A binder for this bacterial peroxiredoxin faces a mixed surface. Exposed hydrophobic side chains lie beside a run of acids and lysines, so an antibody has to cover the greasy parts while giving partners to any polar groups it takes out of water. The binding effects described here, like the structures behind them, are computed predictions and may be mistaken.

The target sequence, which may be one domain of the protein, is: MRKKKIIDGNKVSLQGIIVPADWDHKGNVVAYTLSTFDEKEYRIDPESENPSVVKFIGEKVFINGILIKKEHKSYLFVDTIWSF

The starting antibody Fv is: VH: QVQLVQSGAEVKKPGASVKVSCKASGYTFLKYWMHWVRQAPGQGLEWMGTIHVMFGVTNYAQKFQGRVSMTRDTSTSTVYMELSSLRYEDTAVYYCARRGDPEYDDSGVSSGWSLGYWGQGTLVTVSS VL: QSVLTQPASVSGSPGQSITISCTGTSSDFGDSDSVSWYQQHPGKAPKLMIYEVSKRASGVSSRFSGSKSGNTASLTISGLQAEDEADYYCFSYLEDIGNVFGGGTKLTVL

Co-folded model of the target and the binder:
């Protein structure tokens, strides 16, 4: 895995596990993160979750994506994802 | 007041297996990975692997691939580490550890990677 | 032998400053911001002292400081005291290897 950083264009390659991060009052998952093996957490951009990200919940994955900023928060926009 | 309480000392013969438990309290068990670290007498610390508690997904140090198994029981907030095909050199104190409290920045990247909370250790002695 | 190299021992007198080094050989370590340091007294579990290269853990004396330059992270203890006599380990995540401890350094206070 290459080093992780935020830059113009903000391309990243990351490994970890996709986990639920937030739930609504009925218990439905409404947000996900990538949790890396050094326990860094990357919030998944909702516009890139379905359906390609959700099917990998709980699996070890490799992600190529883009770190983007929305309303002063960073999100991981997932370009490609595969399990290993 | 995070607490990690481990099972008691074990004496095993070469070729046997040992299973050490680590009961967690004082935090949301499902939110964190649990790590295992061992220390042979007079030797340094050695990271063995980790388990994501919610899904049971593991990541092991290459040295232990094939001999270590980490599992959990979410109903008792307990993590287990099993080491098989024991050798004399597996005599060590085995620790469970959880990360220090996470910090988030504007990028959403959690910082503060460390092993902040430790169990009391479990001595495993491999002897004939 | 660990991929993170520490001196086997260092020593100092009360009131002095000492530095313990932790050196990696890979560019992954050179770029890493995940270095942490642990103190271990005999018979005790390790205690986190420094994380993220230079941040002190809660309750840790300001006499302990951390830094990193190139492929070498350093733990510096100023105003050395008898209770600082212990073993010290660095720890980092390396992308090709995973989580790894340095070999450890015994600090003796003379």
């Amino acid at each position: 895995m290459r080093k992780k950083k935020i830059i113009d264009g903000n391309k990243v390659s990351l490994q970890g596990i996709i986990v639920p991060a937030d739930w609504d009052h009925k218990g439905n998952v409404v947000a996900y993160t990538l949790s890396t093996f050094d326990e860094k957490e990357y919030r998944i951009d909702p516009e890139s979750e379905n359906p390609s990200v959700v099917k990998f919940i709980g699996e070890k994955v490799f992600i190529n994506g883009i770190l983007i900023k929305k309303e002063h928060k960073s999100y991981l926009f997932v370009d490609t994802i595969w399990s290993f | 007041q995070v607490q990690l309480v481990q099972s008691g000392a074990e004496v095993k013969k070469p070729g046997a297996s040992v299973k050490v438990s680590c009961k967690a309290s004082g935090y949301t068990f499902l939110k964190y990975w649990m790590h295992w670290v061992r220390q042979a007498p007079g030797q340094g610390l050695e990271w063995m692997g980790t388990i994501h508690v919610m899904f049971g997904v593991t990541n092991y140090a290459q040295k232990f691939q094939g001999r270590v198994s980490m599992t959990r029981d979410t109903s008792t907030s307990t993590v287990y580490m099993e080491l098989s095909s024991l050798r004399y050199e597996d005599t060590a104190v085995y620790y469970c550890a959880r990360r220090g409290d996470p910090e988030y920045d504007d990028s959403g990247v959690s910082s503060g990677w460390s092993l902040g909370y430790w169990g009391q250790g479990t001595l495993v002695t491999v002897s004939s | 032998q660990s991929v993170l190299t520490q001196p086997a021992s260092v020593s100092g007198s009360p009131g002095q400053s000492i530095t313990i080094s932790c050196t990696g050989t890979s560019s992954d370590f050179g770029d890493s911001d995940s270095v942490s340091w642990y103190q271990q007294h005999p018979g005790k579990a390790p205690k986190l002292m420094i994380y993220e290269v230079s941040k002190r853990a809660s309750g840790v004396s300001s006499r302990f400081s951390g830094s990193k330059s190139g492929n070498t992270a350093s733990l510096t203890i100023s105003g050395l005291q008898a209770e600082d006599e212990a073993d010290y380990y660095c720890f980092s995540y390396l992308e090709d290897i995973g989580n790894v401890f340095g070999g450890g350094t015994k600090l003796t206070v003379l």

H: and L: mark heavy-chain and light-chain residues, and unprefixed residues belong to the target. Numbering runs sequentially along each chain. Each variant is built on and compared with the template, the best design so far.

## H:D106E

Which way, if at all, does H:D106E move binding? Neither way, as it is predicted to stay put. This CDR-H3 aspartate only grazes H72 and K73, and the longer glutamate does the same. The extra reach finds no new partner, and the template stays.

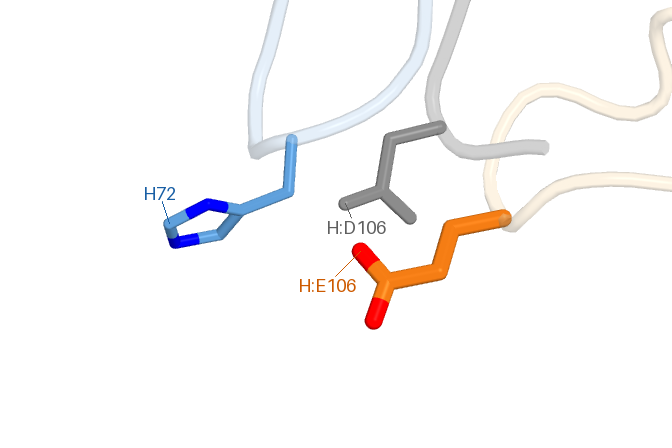
H:D106E near target H72, with the old side chain in gray, the new one in orange and the target in blue. These views use one predicted model apiece and draw its polar contacts as dashes; a bond that most other predictions lack is treated as absent in the text.

## H:F55L/H:R99N/L:D31F

True or false: H:F55L/H:R99N/L:D31F costs the antibody some binding? True, and the predicted loss is large. In the template, H:F55 in CDR-H2 covers I17, V19, P20, I57 and G58. H:R99 in CDR-H3 forms a salt bridge with E39 and a hydrogen bond to its backbone, while L:D31 has no lasting contact.

The variant finds no reliable binding position. Losing the arginine's charge and the aromatic ring could both matter, but the three replacements cannot be judged separately.

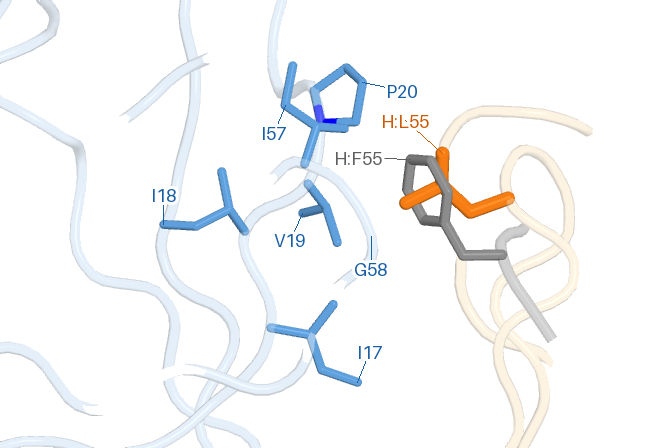
H:F55L with target I17, V19, P20, I57 and G58.

## H:S110P

What should we expect from H:S110P? Probably stronger binding. The CDR-H3 serine rests against E41, whereas proline touches both K40 and E41, and H:W33 gains packing against S35. The ring may help by adding nonpolar surface or by steadying the loop. This variant becomes the template.

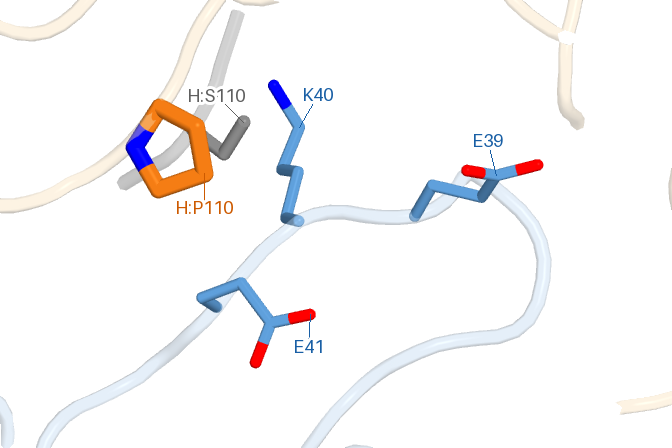
H:S110P beside target E39, K40 and E41.

## L:S34L

Does L:S34L damage the interface? Yes, predicted binding suffers badly. The serine in CDR-L1 has no steady contact with the target, yet with leucine the complex cannot be modelled with confidence. The contacts do not explain why, and the serine stays.

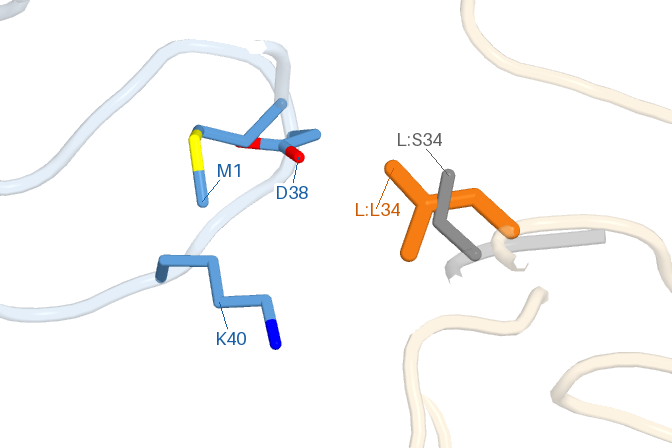
L:S34L with target M1, D38 and K40.

## H:P102R

Is it true that H:P102R impairs recognition? No, predicted recognition holds steady. The CDR-H3 proline makes no lasting contact, while arginine forms a salt bridge with E41 and a hydrogen bond to the E39 backbone. H:S107 also gains a bond to the H72 backbone.

However, H:R99 loses its own bond to the E39 backbone, so the gain may be partly an exchange of donors. Exposed salt bridges also tend to be worth little in water. The template is unchanged.

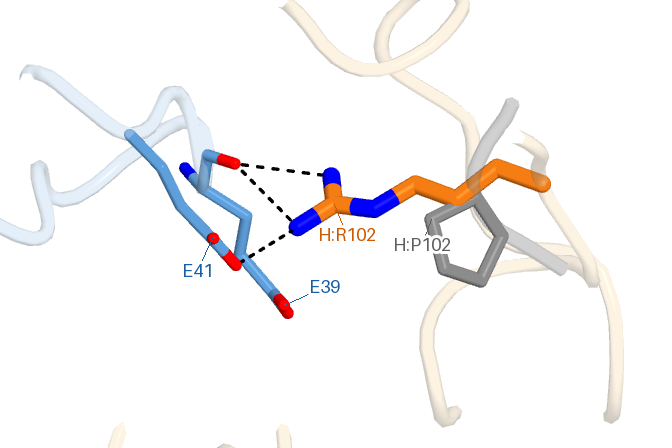
H:P102R with target E39 and E41.

## H:F55V/H:V57T/L:S34L

In what direction does H:F55V/H:V57T/L:S34L take binding? Upward, according to the prediction. H:V55 keeps the phenylalanine's contacts with V19 and G58 but gives up P20 and I57. Its neighbours move in, with H:M54 packing against P20 and W23, and H:H52 against V19. H:T57, similar in shape to the valine it replaces, still touches I17 and K60 and adds a hydrogen bond to the G58 backbone.

L:L34, harmful on its own earlier, now rests on D38. The gain comes despite losing the H:R99 salt bridge, H:S107 packing on K73 and the L:N99 bond to the F37 backbone. This variant alone cannot apportion the credit, and all three replacements enter the template.

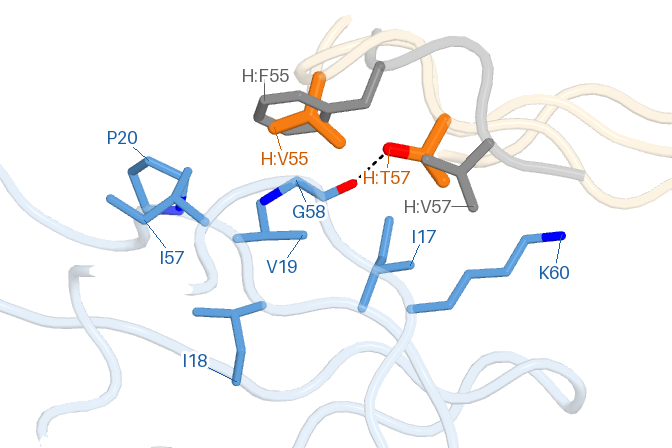
H:F55V/H:V57T with target I17, V19, P20, G58 and K60.

## H:N59K

True or false: H:N59K gives up binding? True, a great deal of predicted binding is lost. Asparagine and lysine both pack against F37 from this CDR-H2 position, so the contacts do not explain the drop. One possibility is that a positive charge sits poorly beside the hydrophobic ring and the nearby K60. The asparagine remains.

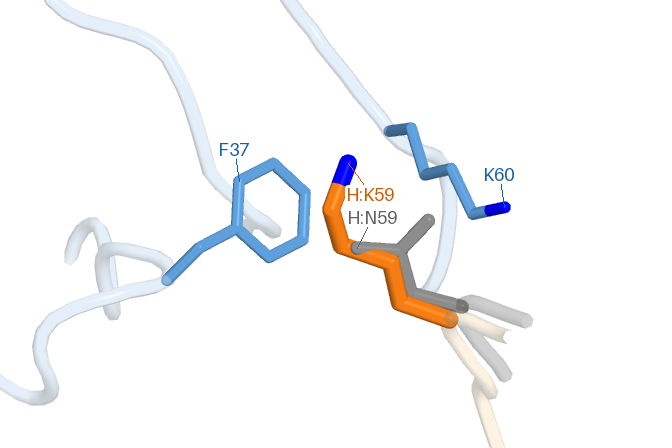
H:N59K with target F37 and K60.

## H:W33H/H:H35R/H:S107W

What would you expect from H:W33H/H:H35R/H:S107W? Much weaker binding is likely. In CDR-H1, histidine at H:33 keeps the tryptophan's hydrogen bond to S35 and its contact with E39, but loses I17 and F37. Arginine at H:35 exchanges a hydrogen bond to E39 for a salt bridge and also bonds to the F37 backbone.

H:W107 retains the backbone bond to S74 and adds packing on K69, H72 and K73, while H:V109 loses Y42. The new contacts may fail to repay the lost hydrophobic cover, though no single replacement can be blamed. None is kept.

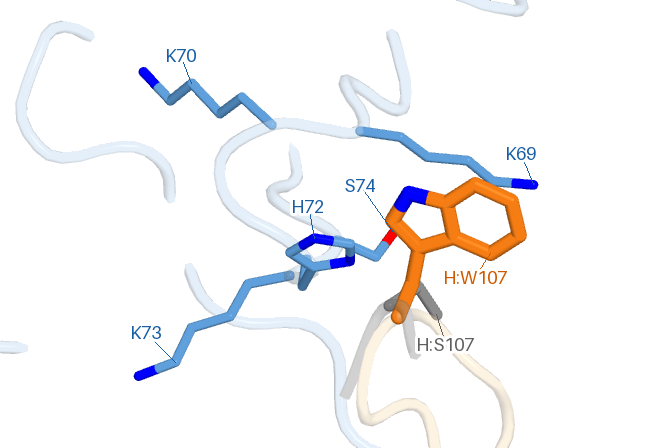
H:S107W with target K69, H72, K73 and S74.

## H:W113R

Does H:W113R harm the interface? Yes, the model has binding falling sharply. The CDR-H3 tryptophan lies against D38 and E39, acids that look like natural partners for arginine. Yet arginine hardly reaches them, and H:P110 loses contact with K40. Close packing seems to count for more here than opposite charge, and the template stands.

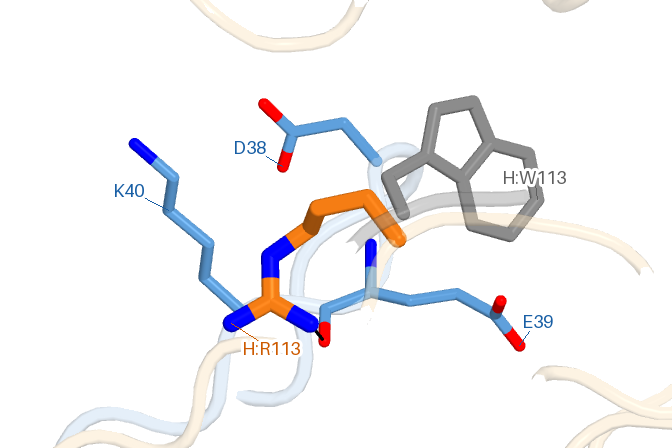
H:W113R with target D38, E39 and K40.

## H:R99H/H:S107K/L:Y93A

Would H:R99H/H:S107K/L:Y93A impair recognition? It would, severely, in the prediction. The template uses H:R99 to pack on E39 and bond to its backbone, H:S107 to pair backbones with S74, and L:Y93 in CDR-L3 to cover F37 and D38.

No trustworthy arrangement emerges for the variant, which is dropped. Histidine lacks arginine's reach and alanine removes an aromatic surface, but their separate costs, and that of the lysine, are unknown.

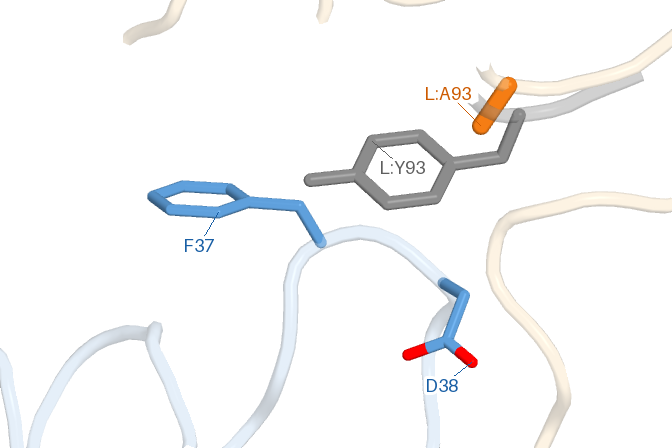
L:Y93A with target F37 and D38, the variant laid onto the earlier design's pose.

## H:V55F

Where does H:V55F send binding? Steeply downward, by the model's estimate. Valine sits against V19 and G58, and restoring the original phenylalanine leaves the antibody without a dependable placement. The ring was accommodated in the starting design, so context matters. With H:T57 and L:L34 present, the interface may fit in a way that leaves no room for it. Valine stays.

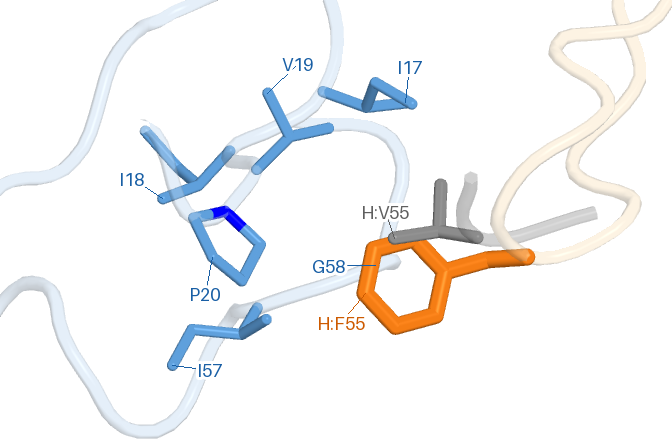
H:V55F with target I17, V19, P20 and G58.

## H:W113I

True or false: H:W113I sacrifices binding? False, it is predicted to gain. Isoleucine preserves the tryptophan's packing on D38 and E39 and adds a hydrogen bond between its own backbone and that of D38. A more compact hydrophobic side chain plausibly lets the backbones approach while keeping the packing that arginine lost. This becomes the template.

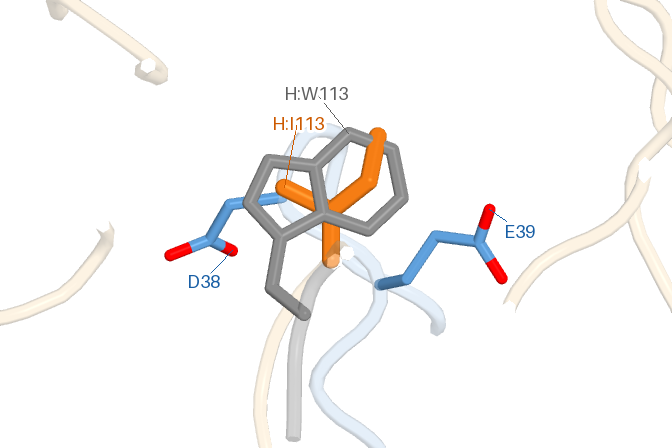
H:W113I with target D38 and E39.

## H:W33Q

What can we expect of H:W33Q? Weaker binding, most likely. Glutamine keeps the hydrogen bond to S35 and the contact with E39, and adds a bond to the T36 backbone. The H:P110 backbone also gains a bond to K40.

However, the tryptophan's packing on I17, S35 and F37 disappears, and H:H52 loses I17 as well. Extra hydrogen bonds apparently cannot replace a broad ring over this patch, which fits the earlier variant with histidine here. Tryptophan is retained.

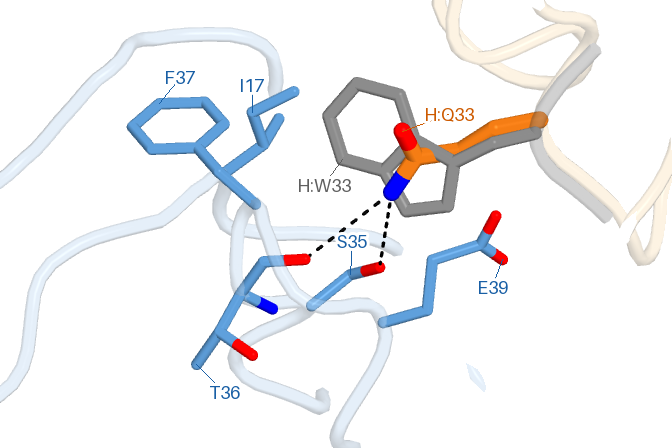
H:W33Q with target I17, S35, T36, F37 and E39.

## H:V55H

Is the interface hurt by H:V55H? Yes, the computed loss is large. Histidine still touches V19 but loses valine's contact with G58, and H:M54 comes away from P20 and W23. As with phenylalanine in this setting, a ring may keep CDR-H2 from settling against the target. The template keeps its valine.

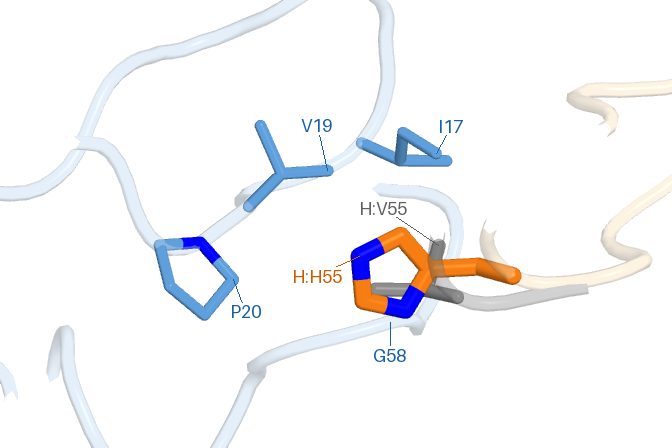
H:V55H with target I17, V19, P20 and G58.

## H:P110S

Is it true that H:P110S weakens recognition? No, it is predicted to stay about level. Returning to serine trades proline's packing on K40 and E41 for a hydrogen bond to the E41 backbone. Proline's earlier advantage therefore seems to depend on the rest of the interface. With nothing gained, proline stays.

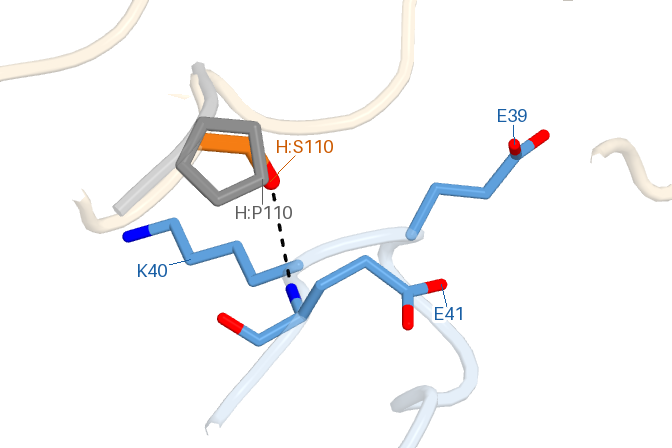
H:P110S with target E39, K40 and E41.

## What the target wants

The best design carries H:F55V/H:V57T/H:S110P/H:W113I/L:S34L. It is predicted to bind far better than the start, with a confidently modelled interface.

Its sequence is: VH: QVQLVQSGAEVKKPGASVKVSCKASGYTFLKYWMHWVRQAPGQGLEWMGTIHVMVGTTNYAQKFQGRVSMTRDTSTSTVYMELSSLRYEDTAVYYCARRGDPEYDDSGVPSGISLGYWGQGTLVTVSS VL: QSVLTQPASVSGSPGQSITISCTGTSSDFGDSDLVSWYQQHPGKAPKLMIYEVSKRASGVSSRFSGSKSGNTASLTISGLQAEDEADYYCFSYLEDIGNVFGGGTKLTVL

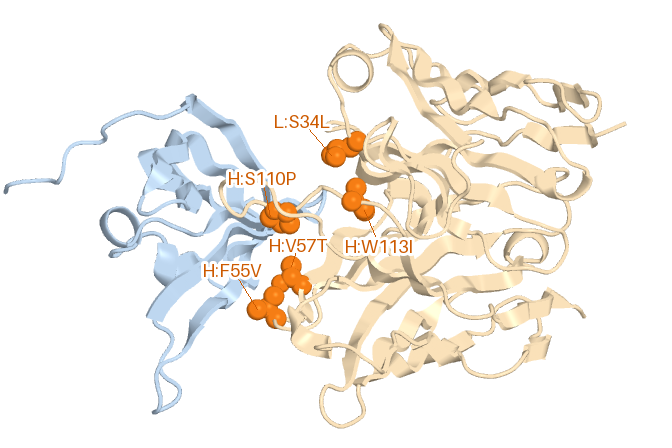
The whole final complex, with the target in pale blue, the binder in pale orange and side chains that differ from the start as orange spheres.

The predictions favor broad hydrophobic cover over I17 and F37. Tryptophan at H:33 supplies it while bonding to S35, and L:Y93 and the neutral H:N59 also lie against F37. Around V19 and G58 they favor a small, nonpolar valine at H:55, in combination with H:T57 bonding to the backbone and H:M54 reaching P20 and W23.

At D38 and E39, the favored arrangement is compact hydrophobic packing and a backbone bond from H:I113, with H:H35 and H:R99 as hydrogen-bond partners for E39. The latter two were changed only alongside other residues, so their individual worth is uncertain. L:L34 also covers D38, but is supported only together with the CDR-H2 replacements. Along the rest of CDR-H3, H:S107 pairs with the S74 backbone, H:V109 covers Y42, and H:110 accepts proline or serine.

The predictions argue against smaller polar residues at H:33, rings at H:55 in the remodelled loop, lysine at H:59 and arginine at H:113. Even beside the target's acids, adding a positive charge on its own brings no predicted gain, whereas close packing and backbone hydrogen bonds recur in the favored designs.